The target is diadenosine hexaphosphate hydrolase.

Target sequence: MNDFVVRAYGILINHKNEVLLSHEKEFGMEFTKFPGGGLEYGEGLRECLAREFLEETGQHVKVLEHFYTTDFFVESAFHEKRQLISVYFYVDAIGFEKPADTELQNFLWKPINMLSEEDVTFPVDKYVVSLLKKQMDN

Starting nanobody, numbered sequentially along its chain: EVQLVESGGGLVQAGGSLRLSCAASGSISSNDDVGWYRQAPGKQRVVVASIIGPNRIVYSNSVKGRFTISRDNAKNTVYLQMNSLKPEDTAVYYCWLLNINLDDYWGQGTQVTVSS

Predicted starting complex, target first:
Amino acid sequence: MNDFVVRAYGILINHKNEVLLSHEKEFGMEFTKFPGGGLEYGEGLRECLAREFLEETGQHVKVLEHFYTTDFFVESAFHEKRQLISVYFYVDAIGFEKPADTELQNFLWKPINMLSEEDVTFPVDKYVVSLLKKQMDN
Amino acid sequence: EVQLVESGGGLVQAGGSLRLSCAASGSISSNDDVGWYRQAPGKQRVVVASIIGPNRIVYSNSVKGRFTISRDNAKNTVYLQMNSLKPEDTAVYYCWLLNINLDDYWGQGTQVTVSS
């Protein structure tokens, strides 16, 4: 059976020009990615992203403009035979406070001028990092 | 512009119940996000419960199973039913709304005090 998975991710940049990343440990894997998660039936992409941030950080974010959606074939890293569609939005949260670390998830602020593809695990996130770096160079 | 006014706070004994109301001066759309925050003395303001868009409800772990958020769009009102209250629930409770234009609004707060 061939299924799709849609995931929404937020690019949250604070006043110090640092982007929020999530370091996670799940299913015997350790990875770093942009915050976000899987779309559930009954919600739109904005609602999904707002929900994921609220659940994971305890804080509301404003979901701003679309940044990037994958336009090439990507297979899910966690489930064979599932095609992944990843959608990235800018988000805003004045006064956002990084949540305390847990055994399964640590958030970190990364200065964009020091950000590299090696800071994130998955190929789509590496590409998004490259897009962000290009905007900074212009 | 939207004005939010909370009511229903007060003093209650532990184990009791209160129902907070938040009246909005304008229409609340099913696509708006609404919620309740609280701030205990000496602590930062934290989310209690939220309705994100038309039907996504999120509760903080400290209130799951005890509190219920709802809204009545015909009355432009958001509610928080608080059952099995504990002294730890003592705080000023704030109503919050985010509309589709990304304007957010806060109420002035209502005090809830739970005595042992």

All structures and effects on binding described here come from computation rather than experiment.

Problem: Asp33, in the binder's CDR1, forms a salt bridge with Arg46 on a target helix. What does D33T do to the starting design, which serves as the parent?

Solution: The modelled interaction gets much weaker, and no reliable pose emerges. Threonine is uncharged, so the likely inference is that this parent depends on the salt bridge.

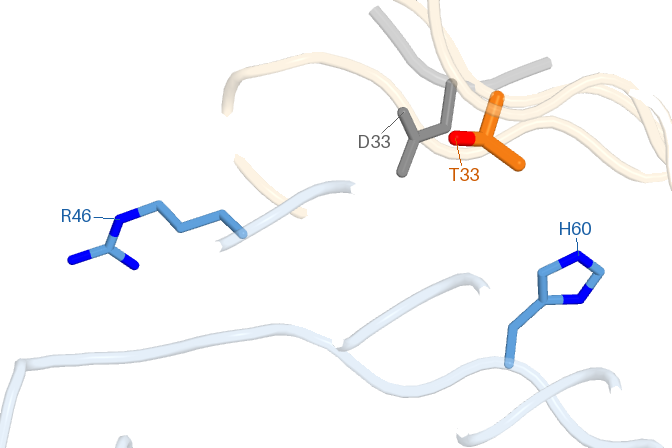
D33T near the target's Arg46 and His60, with the old side chain in gray, the new one in orange and target residues in blue. Dashes in these pictures mark polar contacts in a single prediction; the discussion ignores those that don't recur across predictions.

Problem: The binder's Asp103, in CDR3, has no lasting contact with the target. Does D103E make a difference?

Solution: The candidate ranks about the same, and the parent stays. Glu103 keeps the charge and adds length, yet finds no steady partner either. Elsewhere, the binder's Arg56 now rests against the target's Arg51, without evident benefit.

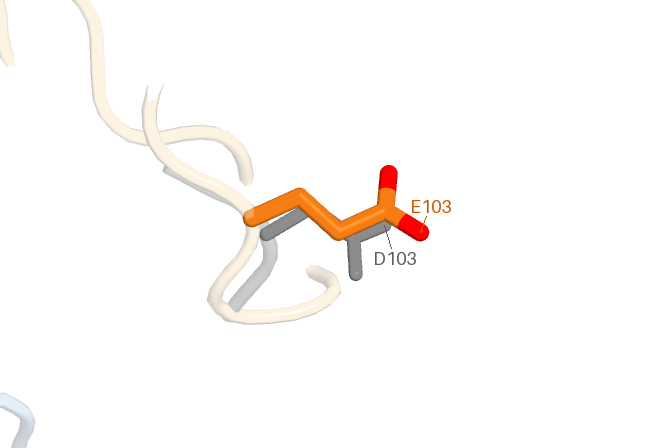
D103E, with no target residue near enough to be drawn.

Problem: D33Y puts an aromatic ring in place of the binder aspartate that pairs with the target's Arg46. How does it fare?

Solution: It is predicted to be very damaging, leaving the binder without a convincing placement. As with threonine, the salt bridge is no longer possible, and the ring may also be hard to accommodate.

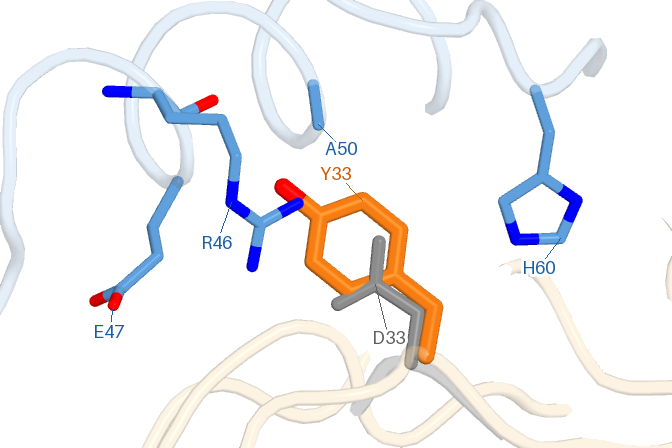
D33Y laid onto the parent's pose, beside the target's Arg46, Glu47, Ala50 and His60.

Problem: Ser50, in the binder's CDR2, only grazes the target's Leu54 and His60. What follows from S50H?

Solution: This candidate ranks far worse and has no dependable pose. The space beside these target residues is probably too tight for an imidazole ring.

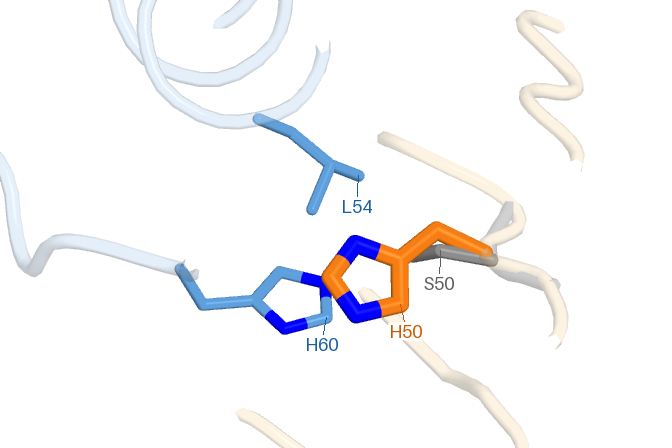
S50H laid onto the parent's pose, beside the target's Leu54 and His60.

Problem: In the binder, Gly53 of CDR2 brushes the target's Arg46 and Glu47, while Leu98 of CDR3 packs against its Lys62. What happens with G53E and L98H together?

Solution: The pair is expected to hurt badly, and the complex cannot be modelled with confidence. Glutamate might crowd the helix or repel Glu47, and histidine might suit the hydrocarbon stem of Lys62 less well than leucine. Neither can be blamed individually.

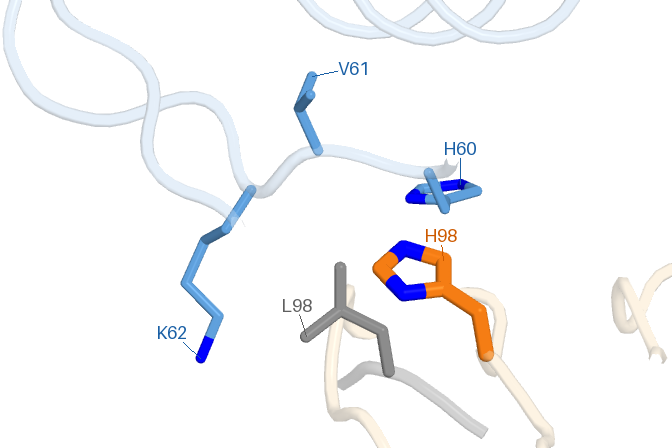
L98H near the target's His60, Val61 and Lys62.

Problem: The binder's Asn55, in CDR2, makes slight contact with Gly42 in a target loop. What is the effect of N55V?

Solution: The modelled interaction gets weaker. Val55 touches Gly42 just as lightly, so the contacts do not explain the loss. Possibly a branched, nonpolar side chain is less suited to this loop.

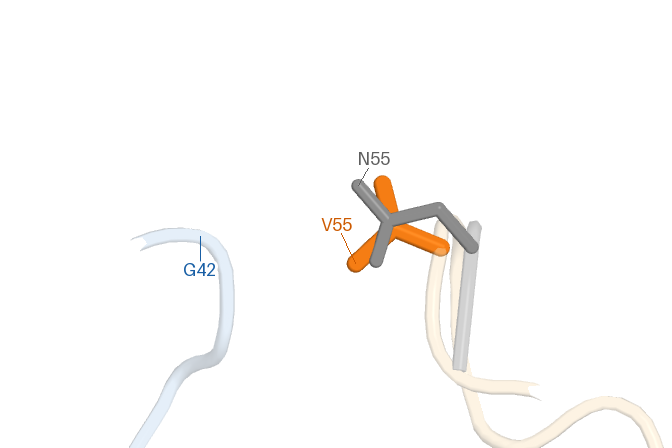
N55V beside the target's Gly42.

Problem: The binder's Ile52, in CDR2, lies against Glu47, Ala50 and Arg51 on the target helix, and neighbouring Gly53 skims Arg46 and Glu47. How does a candidate with I52F and G53M compare?

Solution: It ranks far worse, with no trustworthy pose. Both mutations add bulk facing the helix, which suggests crowding, though their effects cannot be separated.

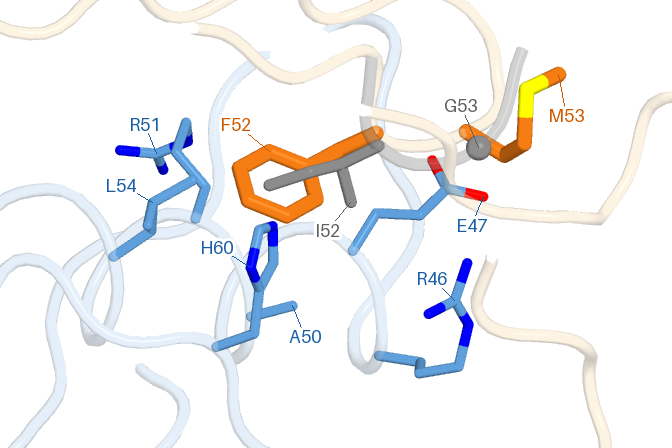
I52F and G53M laid onto the parent's pose, with the target's Arg46, Glu47, Ala50, Arg51, Leu54 and His60.

Problem: The binder's Gly35, in CDR1, has no steady target contact. Its Arg56, in CDR2, packs and forms salt bridges with the target's Glu40 and Glu43, hydrogen-bonds to the Tyr41 backbone, and sits close to the like charge of Arg51. What do G35S and R56I do together?

Solution: They are predicted to be advantageous, and this candidate becomes the parent. Ser35 just reaches the target's His60, while Ile56 packs against Glu43 and Arg51. Relief of charge repulsion and nonpolar packing along those side chains may outweigh the lost polar contacts, but the serine could also be responsible.

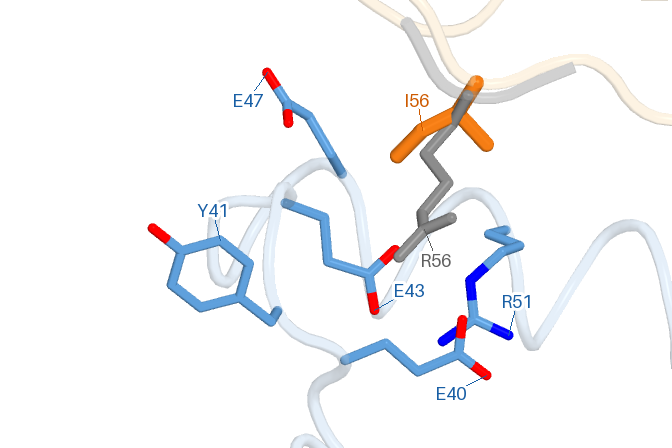
R56I among the target's Glu40, Tyr41, Glu43, Glu47 and Arg51.

Problem: Asn31, in the binder's CDR1, sits at the fringe of the target's Arg46. What does a negative charge, introduced by N31D, do here?

Solution: It is predicted to be tolerated, with essentially no change, so the parent is kept. Asp31 has the same marginal contact and forms no salt bridge, presumably because it lies too far out.

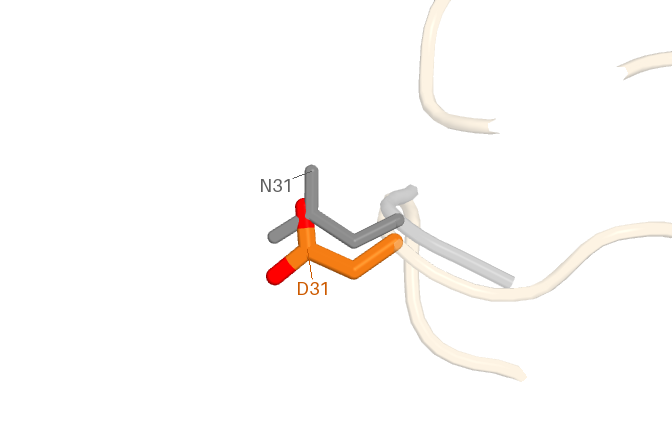
N31D, with no target residue within drawing range.

Problem: The binder's Ser35 lightly touches the target's His60. In this parent, Leu102 of CDR3 packs on the target's Leu64 and hydrogen-bonds through its backbone to Lys62. How do S35Y and L102G turn out together?

Solution: The modelled interaction becomes far weaker, and the pose is uncertain. Tyrosine may be too big beside His60, while glycine removes a packing side chain and could loosen CDR3. Either or both may be at fault.

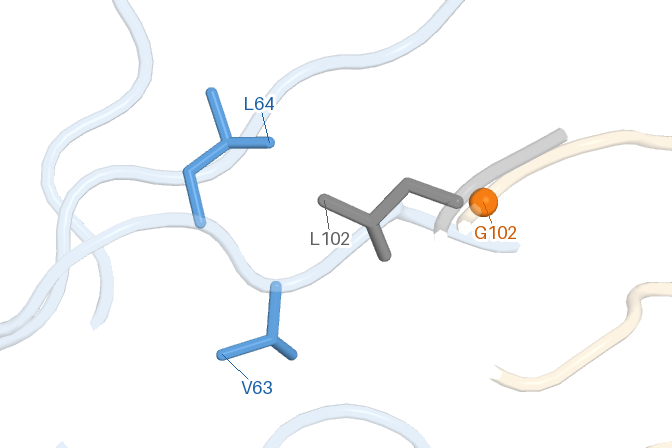
L102G near the target's Val63 and Leu64.

Problem: L102N alone makes that same binder position polar, where leucine contacts Lys62 and Leu64 on the target strand. What is the result?

Solution: The modelled interaction gets stronger, and L102N is carried into the new parent. Asn102 keeps the backbone hydrogen bond to Lys62, packs against that residue and adds a hydrogen bond to the Val63 backbone. The binder's Ile56 also gains packing on the target's Glu47. An amide appears to suit the strand's available backbone groups better than a hydrocarbon does.

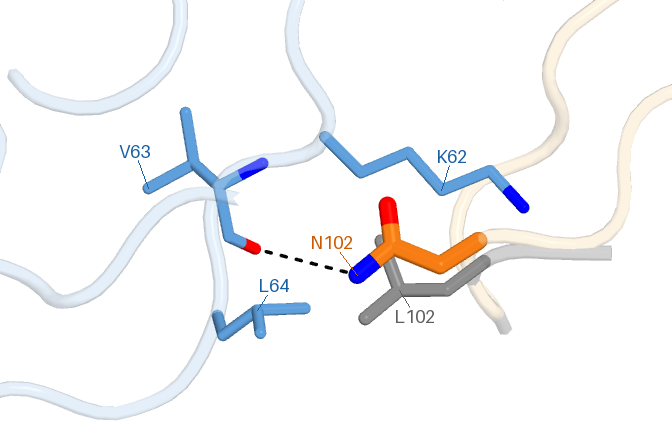
L102N alongside the target's Lys62, Val63 and Leu64.

Problem: The binder's Asn102 now engages the target's Lys62 and the backbone of Val63. How does N102D, similar in shape but negatively charged, compare?

Solution: It is expected to hurt greatly, and asparagine stays. Asp102 retains only the backbone hydrogen bond to Lys62 and makes no salt bridge with it. Asparagine probably donates a hydrogen bond to the Val63 carbonyl, which a carboxylate cannot do.

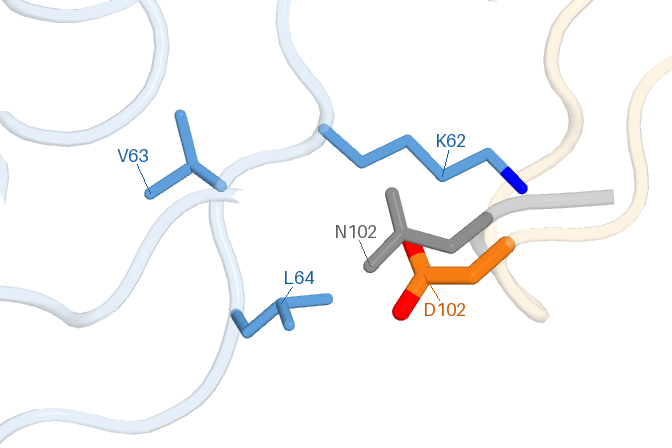
N102D alongside the target's Lys62, Val63 and Leu64.

Problem: The parent now carries G35S, R56I and L102N, and its Asp33 still forms a salt bridge with the target's Arg46. What does D33T do in this setting?

Solution: This time the candidate ranks better, and it becomes the parent. Thr33 gives up the salt bridge and lightly touches the target's His60, while the binder's Asn55 gains a hydrogen bond to the Gly42 backbone. The same mutation ranked far worse in the starting design. Plausibly, the intervening mutations hold the binder well enough to make the bridge dispensable, letting it settle slightly differently.

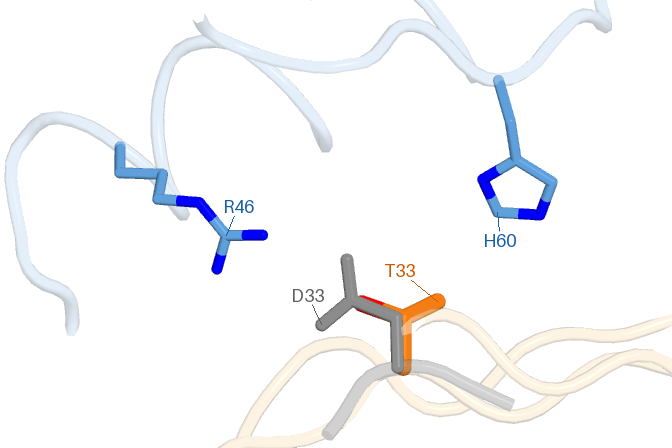
D33T near the target's Arg46 and His60.

Problem: With Thr33 in place, the binder's Asn102 still packs on the target's Lys62 and hydrogen-bonds to it and to Val63. How does N102D fare in this parent?

Solution: Once again it is predicted to be very damaging. Asp102 keeps its packing and backbone bond with Lys62, but the Val63 bond disappears, as does the one between the binder's Asn55 and the target's Gly42. Both aspartate candidates lose the Val63 bond, which supports the inference that the amide matters.

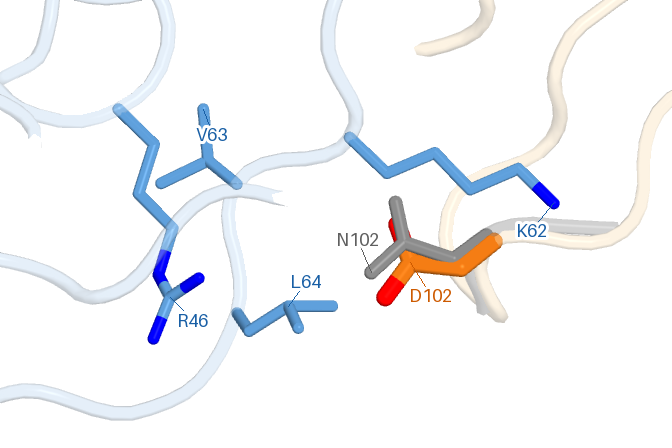
N102D with the target's Arg46, Lys62, Val63 and Leu64.

Problem: In the current parent, the binder's Ser35 hydrogen-bonds to the target's His60. What does S35L do?

Solution: The candidate ranks far worse and is dropped. Leu35 only grazes His60, and the binder's Tyr37 packing and Ser50 hydrogen bond with that histidine are lost too. A larger side chain without a hydroxyl seems to disrupt the whole cluster.

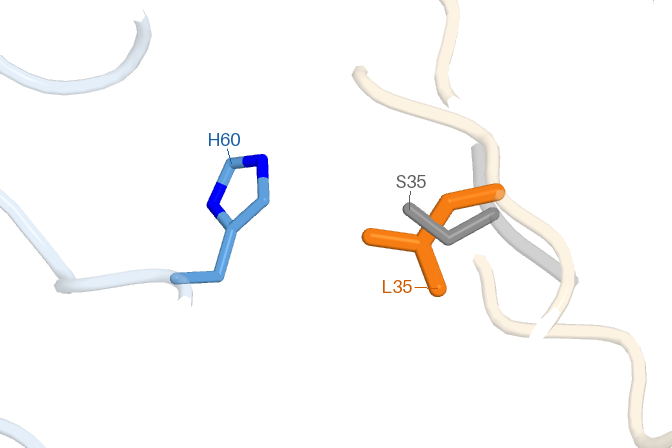
S35L beside the target's His60.

The best design overall combines D33T, G35S, R56I and L102N. It ranks far better than the start, and its interface is predicted with confidence.

Final sequence: EVQLVESGGGLVQAGGSLRLSCAASGSISSNDTVSWYRQAPGKQRVVVASIIGPNIIVYSNSVKGRFTISRDNAKNTVYLQMNSLKPEDTAVYYCWLLNINNDDYWGQGTQVTVSS

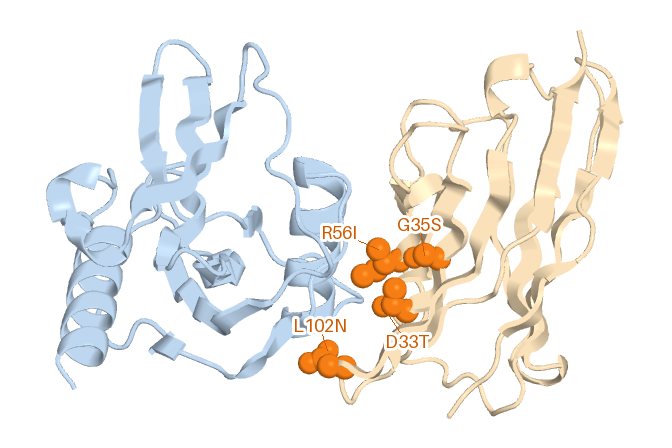
The whole final complex, with the target in pale blue, the binder in pale orange and the side chains that differ from the start as orange spheres.

Around the target's His60, the predictions favor small hydroxyl side chains at binder positions 35 and 50, with the framework's Tyr37 and CDR3's Trp96 packing on the histidine. Every candidate with a larger residue at 35 or 50 ranks far worse.

Along the target helix, they favor moderately sized aliphatic residues. The binder's Ile52 covers Glu47, Ala50 and Arg51, Ile56 covers Glu43, Glu47 and Arg51, and Val47 and Val58 meet Leu54. Added bulk at 52 and 53 looks risky, though it is only tried in paired mutations. Asparagine is preferred to valine at 55, next to the target's Gly42 loop.

At the target strand, they favor a neutral amide at binder position 102 for hydrogen bonding to the Val63 backbone, with Leu98 packing on Lys62 and Asp104 supplying the salt bridge. Aspartate at 102 is best avoided, while the conservative mutations at 31 and 103 matter little. Position 33 depends on context: the predictions favor aspartate in the starting design, and threonine once Ser35, Ile56 and Asn102 are present.